The starting design was an 82-residue minibinder that laid its first helix against geranylgeranylglyceryl phosphate synthase, across a patch of loops and helices. All the structures and binding effects described here came from computation, and none was measured.

Target sequence: MRTMIDWKKWRHITKLDPDKILNPADIEDIATSGTDALMLSGTLNITEENLTLLREQVREYGVPMVVEPADPSAVLYEGIQGLFVPSVLNTPDITWVVGKHQYWVKKNRNINWDMVVPEAYIVLNPDSSVGKVTKALCNISIDEVVAYATVADRYFKFPIVYIEYSGTYGNPEVVKAVSEVMEYSVLYYGGGINCGEKAAEMGEFADTIVVGNAVYDEGAKALIETVKAVK

Starting binder sequence: SNGLTPKEQIKEALQKIKNHVKLLLQYAMWRKSKAEKQLKENRETGDNVGQSPALEKEIAVNKVKIPMYEFMLKILDAMLAQ

The predicted pose of the binder on its target:
């Protein structure tokens, strides 16, 4: 089992939403920023059509691409180096742990499992769309977060543990504490990174930072500063 | 019968139309940009000069489509805000 690209070495991922409009010049600046990969991901109105269009807009730049589906029924394989599929661990609703995945497998007999990379999501922003939809248990101590991460890392052996703060800059002490116990999983951090200082701070502890909102809120110059801070 | 009121059904339909217009807008922007880039490269190298009329037509068509789609999105946003 092998991917075409060694994603475990990536330091910086740029998350792009197929449902959000970007000028082609901005897409070029993003794709040439030095980011290690583009993650095509969004929560609403993600279709084969807008995924395909975004893929075509970026593929000429040669940056590795992965898809992170909110609903795995809308995925692409051609030109995609991986399907990074989330399971939310800190939720009372089994739908988000394994239910969506069971339905996906039931409905799709031709899944390319060599491309699938499971993500253990720990959602820590209660005000985010994902936090609300999944009813994530965000009001938990650092010790409880570390316990979720340890279960993901050692018991389930997820290849990725992902600390998700969405549009809010999280607590670096949480990410630090999780980083100290990881043995098998690559540690991802996403949420509120919009400048080099924040990127450097979280990048000290996370193996990979994921920058999304800053692309839309601040533009490509802010993205470039986050790339420089960790590469 | 599935828990959506008639007003909610109308908003859902308008949202679907908006989603499709967003796709059309993004595609028009991309096609225009791609044709502009190719035309610039052809002029700078002197290669493929026979492509110019088709590329210029592609640019002109999408130059008209883009503001039309943008206007449609403004109307749809106003309708959805009600």
């Amino acid at each position: 089992m092998r991917t075409m690209i060694d994603w475990k070495k990536w330091r910086h991922i740029t998350k792009l939403d197929p449902d959000k409009i970007l000028n082609p010049a901005d897409i070029e600046d993003i794709a040439t920023s030095g980011t290690d990969a583009l993650m095509l991901s969004g929560t609403l109105n993600i279709t084969e059509e807008n995924l395909t269009l975004l893929r075509e807009q970026v593929r000429e730049y040669g940056v590795p691409m992965v898809v992170e589906p909110a609903d795995p029924s809308a995925v692409l394989y051609e030109g995609i180096q991986g399907l990074f599929v989330p399971s939310v661990l800190n939720t009372p609703d089994i739908t988000w742990v394994v239910g969506k995945h069971q339905y996906w497998v039931k409905k799709n007999r031709n899944i390319n499992w060599d491309m699938v990379v499971p993500e253990a999501y720990i959602v820590l922003n209660p005000d985010s769309s994902v936090g609300k939809v999944t009813k994530a248990l965000c009001n938990i101590s650092i010790d409880e977060v570390v316990a979720y991460a340890t279960v993901a890392d050692r018991y389930f052996k997820f290849p990725i543990v992902y600390i998700e703060y969405s549009g809010t800059y999280g607590n670096p002490e949480v990410v630090k504490a999780v980083s100290e116990v990881m043995e098998y999983s690559v540690l991802y951090y996403g949420g509120g990174i919009n400048c080099g200082e924040k990127a450097a701070e979280m990048g000290e502890f996370a193996d990979t930072i994921v920058v999304g909102n800053a692309v839309y809120d601040e533009g490509a110059k802010a993205l470039i500063e986050t790339v420089k801070a960790v590469k | 019968s599935n828990g959506l009121t008639p007003k909610e059904q109308i908003k859902e339909a308008l949202q679907k139309i908006k989603n499709h217009v967003k796709l059309l807008l993004q595609y028009a922007m991309w096609r225009k940009s791609k044709a502009e880039k190719q035309l610039k490269e052809n002029r700078e190298t002197g290669d493929n000069v026979g492509q110019s009329p088709a590329l210029e037509k592609e640019i002109a068509v999408n130059k008209v489509k883009i503001p039309m789609y943008e206007f449609m999105l403004k109307i749809l946003d106003a309708m959805l805000a009600q």

At one end of the interface, binder N19 hydrogen-bonded to target N45, while binder K22 formed a salt bridge with target D19, hydrogen-bonded to its backbone and touched target I21. In the middle, binder L23 rested against target E49, N50 and L53. Binder Q26 reached between target I21 and L53 to hydrogen-bond with the backbone of L22, and binder Y27 also leaned on target L53. Farther along, binder M29 covered target I21, N23 and P24, binder W30 lay across target L53, E56 and Q57, and binder S33 met target P24. This design was the first lead, and each step was compared with the current lead, the best design up to that point.

The first step was K to H at position 22: a much worse predicted binder. The variant could not be placed on the target with confidence. Lysine had offered target D19 a positive charge on a long, flexible arm. Histidine is shorter and mostly uncharged at neutral pH, so it probably could supply neither the salt bridge nor the reach to the loop backbone.

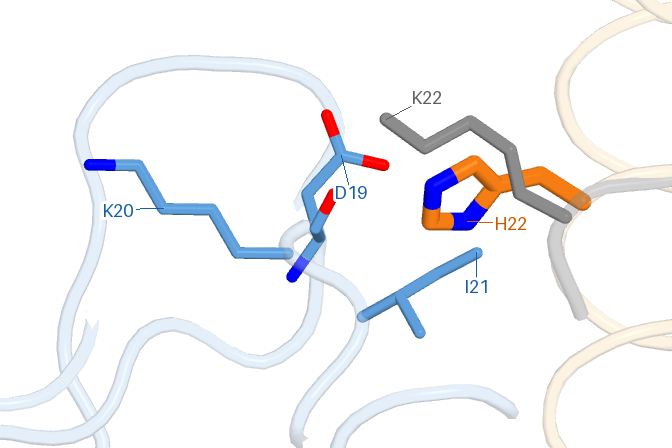
K to H at binder position 22 beside target D19, K20 and I21, with the old side chain in gray, the new one in orange and target residues in blue. Each close-up shows one of several predicted models, with close polar atoms joined by dashes; the text follows the consensus of the predictions, so the two can differ.

W to Q at position 30 and S to V at position 33, applied together, were predicted to yield a far looser binder. No reliable pose emerged. Glutamine lacks the broad ring that had covered target L53, E56 and Q57, and valine puts a branched side chain where a small serine had met target P24. Either mutation could have been responsible.

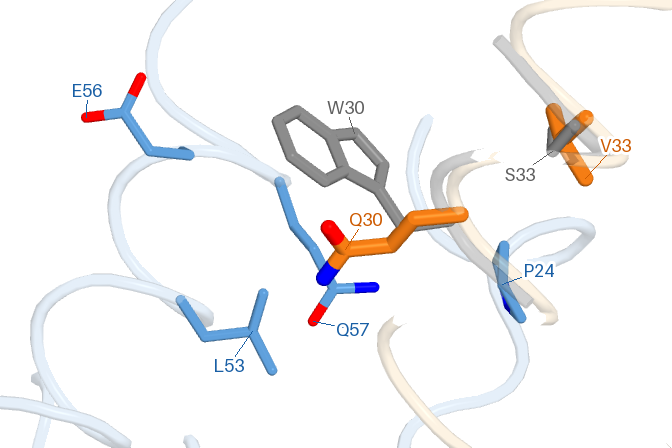
W to Q at position 30 and S to V at position 33, with target P24, L53, E56 and Q57.

In the next step, Q to H at position 26 was predicted to weaken binding. Glutamine had fitted between target I21 and L53 while bonding to the backbone of L22. Histidine can also form hydrogen bonds, but its rigid ring may not present them at the same distance and angle. The variant's placement was too uncertain to confirm this.

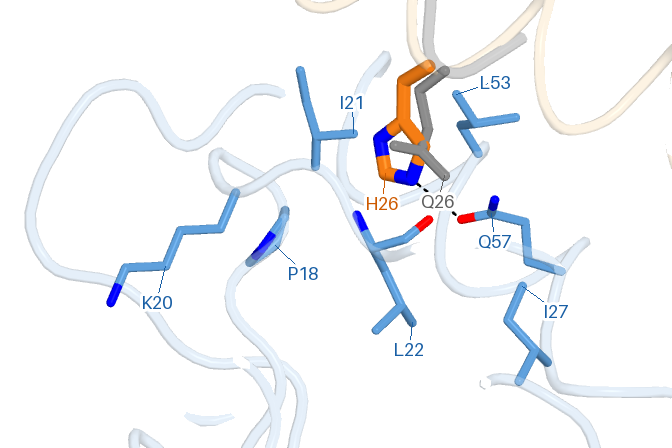
Q to H at position 26, with target residues including I21, L22, L53 and Q57.

Predicted binding with L to E at position 25 worsened sharply. The leucine had only grazed target I21, and the variant had no dependable pose, so direct contacts explained little. A new negative charge may have been unwelcome beside that hydrophobic residue on a generally acidic surface, or the leucine may have helped support the binder's own fold.

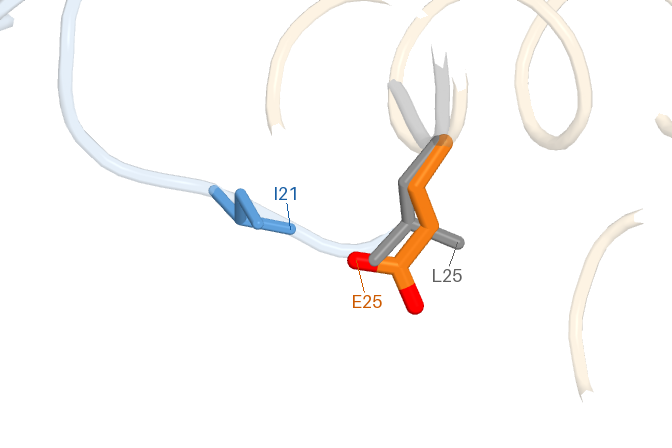
L to E at position 25 near target I21, with the variant laid onto the earlier design's pose.

Under S to G at position 33 and P to G at position 53, computed affinity went down steeply. The binder no longer settled into a clear position. Its S33 had touched target P24, whereas its P53, in the second helix, had made no lasting contact. Glycine removes the side chain and loosens the backbone, so lost packing and a less stable fold were both plausible causes.

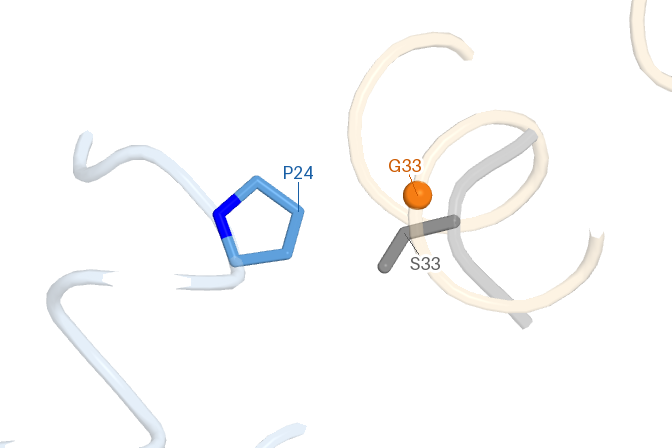
S to G at position 33, next to target P24.

The modelled interaction suffered when the binder carried W to L at position 30 and K to Y at position 37. Leucine still touched target E56 and Q57 but no longer reached L53, and the tyrosine, like the lysine before it, found no steady partner. Binder Q26 gained a hydrogen bond to the backbone of target N50, while binder S33 came away from target P24. Reduced coverage at position 30 seemed the likelier cause, although the two mutations were not separated.

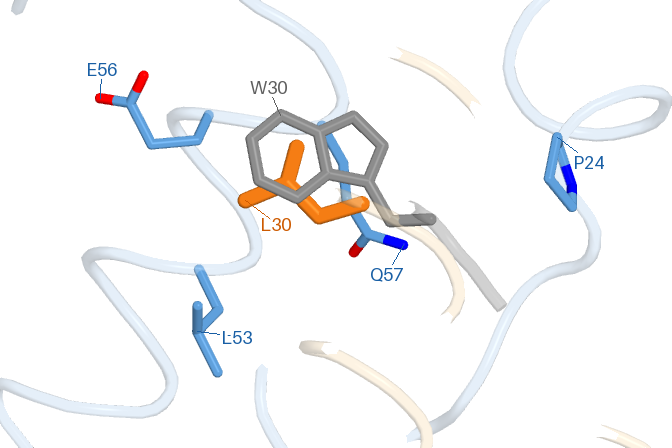
W to L at position 30, with target P24, L53, E56 and Q57.

Next came L to N at position 4 with A to E at position 54: a better predicted binder. Position 4 lay in a loop and position 54 in the second helix, and neither made steady contact with the target before or after. The change at the interface was a new hydrogen bond from binder Q26 to target Q57. More polar residues at these sites may have subtly altered the fold or its seating, but the contacts did not show how, or which mutation mattered. Both were carried forward in the current lead.

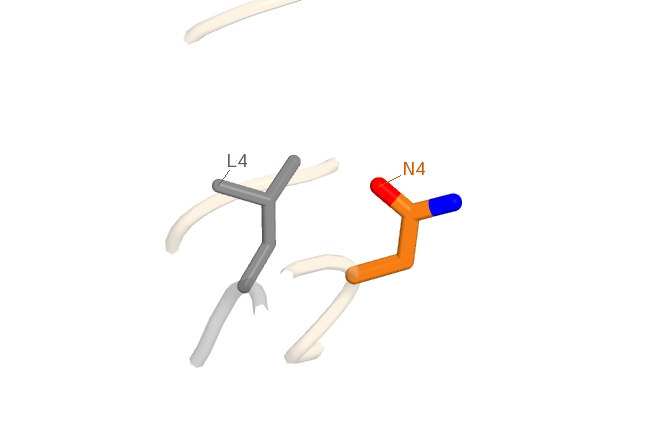
L to N at position 4, with no target residue close enough to be drawn.

W to S at position 30, applied to this lead, yielded a far looser binder in the prediction. Serine kept only the contact with target Q57, giving up L53 and E56. The effects spread along the helix: binder K22 lost its packing and backbone hydrogen bond with target D19, and binder L23 lost target L53. New hydrogen bonds from binder Q26 to the backbone of target P18 and K20 did not compensate. This single mutation suggested that the large ring both covered the target helix and kept the rest of the interface aligned.

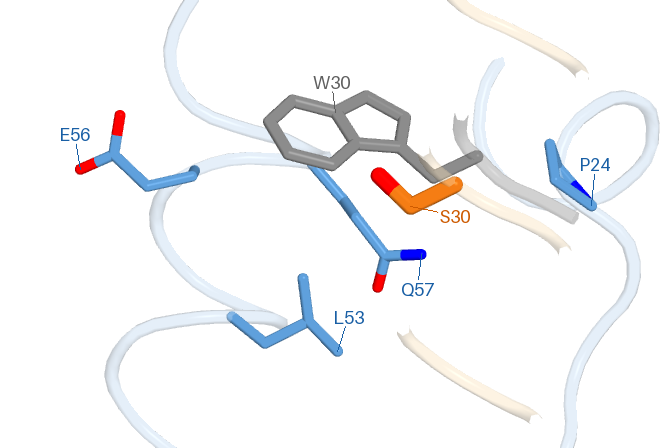
W to S at position 30, with target P24, L53, E56 and Q57.

The pairing of L to K at position 23 and Q to N at position 26 was predicted to weaken binding greatly. No trustworthy arrangement of the complex was found. Lysine brought a charge to a spot that included hydrophobic target L53 as well as acidic E49. Asparagine kept the amide of glutamine but was a carbon shorter, perhaps too short to bond with both target Q57 and the L22 backbone. Their separate costs remained unknown.

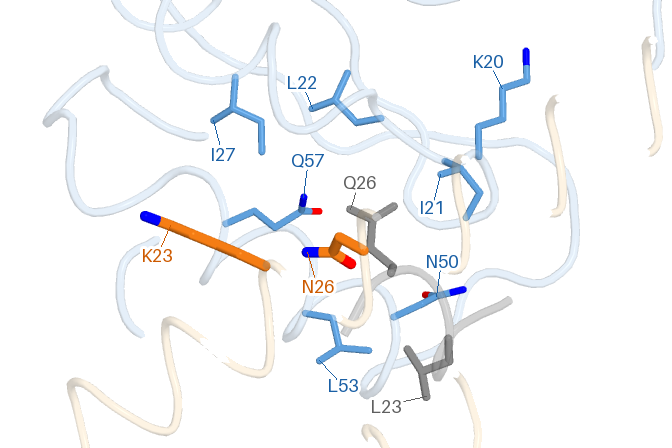
Q to N at position 26 and L to K at position 23, with target residues including I21, L22, N50, L53 and Q57.

Modelled binding with Y to E at position 27 and M to F at position 29 worsened. Phenylalanine kept the methionine's contacts with target I21, N23 and P24, but glutamate hardly reached target L53, where the tyrosine had rested. Binder L23 also lost target L53, and binder K22 stopped packing against target D19. Thinner hydrophobic cover over L53 was a reasonable explanation, though the stiffer phenylalanine could have contributed.

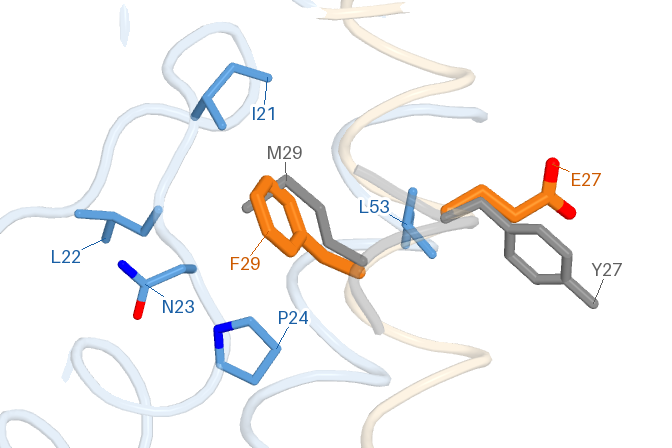
M to F at position 29 and Y to E at position 27, with target I21, L22, N23, P24 and L53.

Under K to E at position 22 and S to K at position 33, expected affinity fell a long way. The variant lacked a convincing pose. Reversing the charge at position 22 would turn attraction to target D19 into repulsion, in keeping with the earlier loss when histidine replaced this lysine. A long side chain at position 33 may also have crowded target P24.

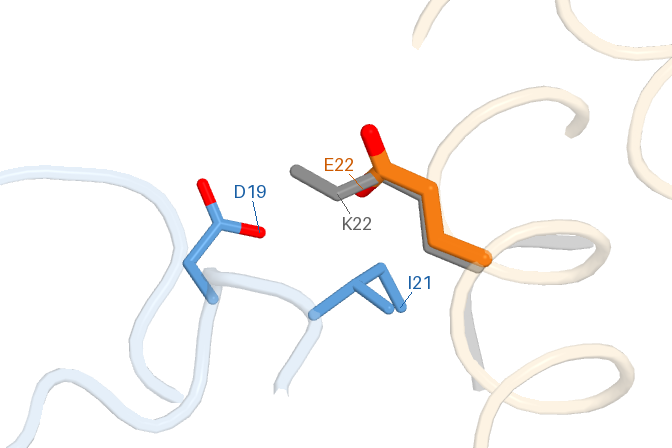
K to E at position 22 near target D19 and I21, with the variant laid onto the earlier design's pose.

The predicted interaction suffered in the variant with N to S at position 19 and M to S at position 29. Binder S19 still touched target N45, but its hydrogen bond went to target D19 instead. Binder S29 retained target P24 and lost I21 and N23. Nearby, binder K22 picked up target I21, and binder Q26 gained packing against target L22 while losing its hydrogen bond to Q57. The small serines apparently preserved the binding site with a poorer fit, and neither could be blamed alone.

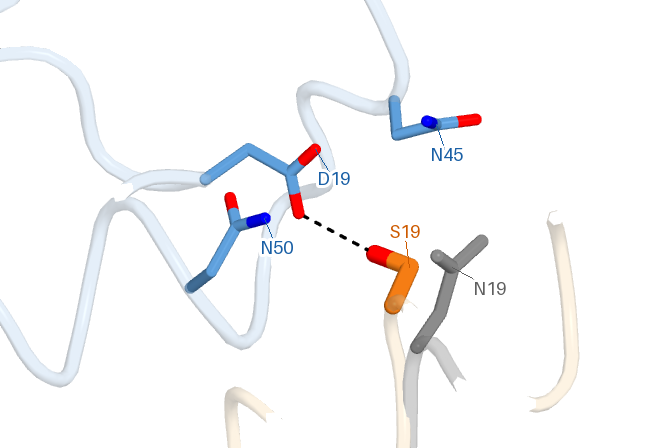
N to S at binder position 19, with target D19, N45 and N50.

Another step tried N to H at position 19 by itself: a much worse binder by prediction. Asparagine had sat against target N45 and hydrogen-bonded to it, whereas the histidine variant could not be positioned reliably. Its ring may have been too bulky for the space beside the target's loops.

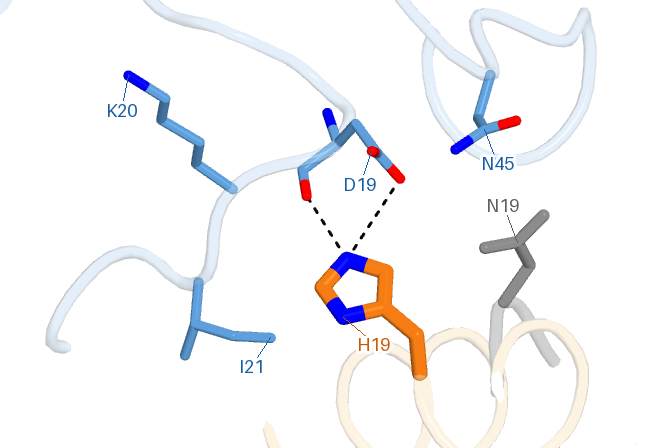
N to H at binder position 19, with target D19, K20, I21 and N45.

N to D at position 19, together with E to A at position 54, yielded a binder computed to be far looser. Aspartate has nearly the shape of asparagine and still touched target N45, but it lost the hydrogen bond and placed a negative charge close to target D19. Repulsion was therefore a likely factor. Position 54 remained without steady contact, although restoring its alanine undid part of an earlier favorable pair and may have added to the loss.

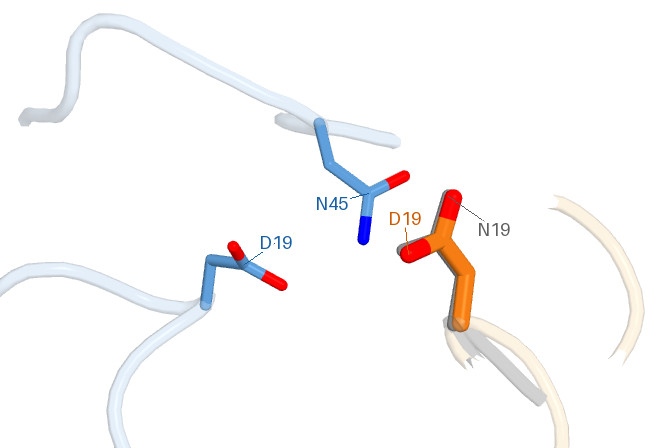
N to D at binder position 19, with target D19 and N45.

In the computational screen, L to V at position 23 was predicted to strengthen binding greatly. Valine stayed against target E49 and N50 and let go of L53. Around it, binder H20 gained a hydrogen bond to target E49, binder Q15 came against target N45, and binder Q26 added packing with target L22. Binder N19 lost its hydrogen bond to target N45 but remained in contact. The shorter side chain may have let this part of the helix settle closer, bringing its neighbors into play. It also suggested that neither lost contact was essential in itself. The mutation joined the current lead.

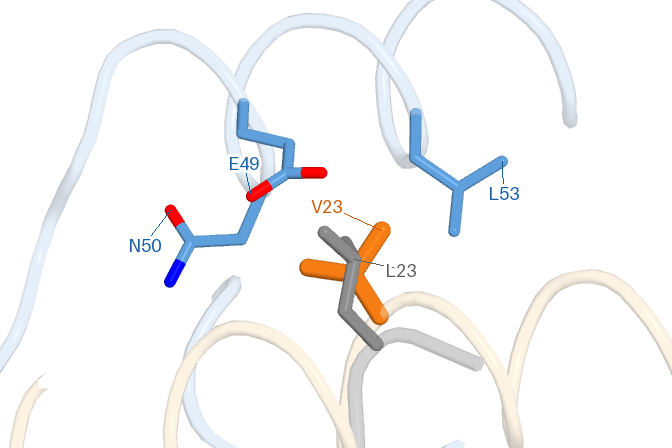
L to V at position 23, with target E49, N50 and L53.

Binding with N to L at position 19 and W to Y at position 30 was predicted to worsen severely. The bound arrangement became uncertain. Leucine replaced a polar group beside target N45 with a hydrophobic one, and tyrosine offered a smaller ring to target L53, E56 and Q57. Both positions had appeared sensitive before, and this step could not divide the loss between them.

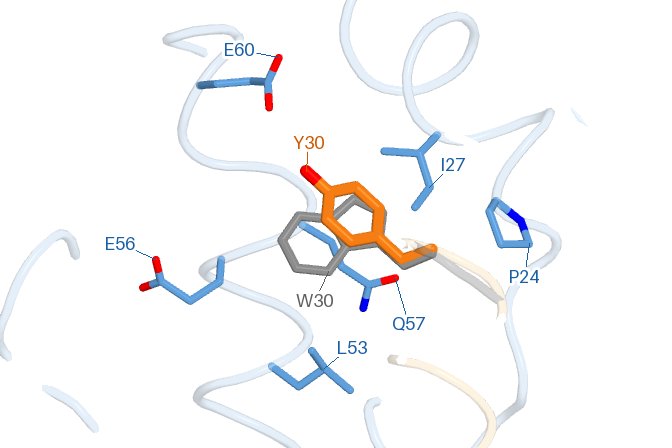
W to Y at position 30 near target residues including L53, E56 and Q57, with the variant laid onto the earlier design's pose.

The best design overall carried L to N at position 4, L to V at position 23 and A to E at position 54. It was predicted to bind far better than the starting design, and its interface was modelled with confidence.

Final binder sequence: SNGNTPKEQIKEALQKIKNHVKVLLQYAMWRKSKAEKQLKENRETGDNVGQSPELEKEIAVNKVKIPMYEFMLKILDAMLAQ

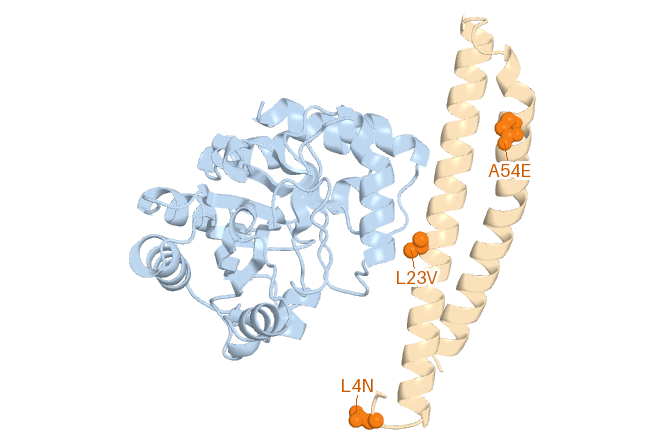
The whole final complex, with the target in pale blue, the binder in pale orange and the side chains that differ from the start as orange spheres.

For this target, the predictions favored a single helical face built around binder K22, Q26 and W30. These supplied a long positive side chain for target D19, an amide able to reach target Q57 and the L22 backbone, and a broad ring over target L53, E56 and Q57. Compact valine was preferred to leucine at position 23, where it met target E49 and N50, with binder H20 bonding to E49. Neutral, polar N19 on the binder suited target N45, supported by binder Q15. Binder L25, Y27 and M29 provided hydrophobic cover for target I21, L53 and P24, with the small binder S33 also beside P24, although the evidence for positions 27, 29 and 33 came only from paired mutations. In the final model, binder K34 and K37 added salt bridges to target E60 and E28, respectively.

The predictions disfavored variants with acidic residues at binder positions 19, 22, 25 or 27, histidine at 19, 22 or 26, or any of the smaller side chains tried at 30, as well as the variant with paired glycines in its helices. They favored keeping the main anchors intact, meeting the target's acidic residues with positive or neutral polar partners, and using a compact side chain at position 23 that appeared to let the neighboring residues engage.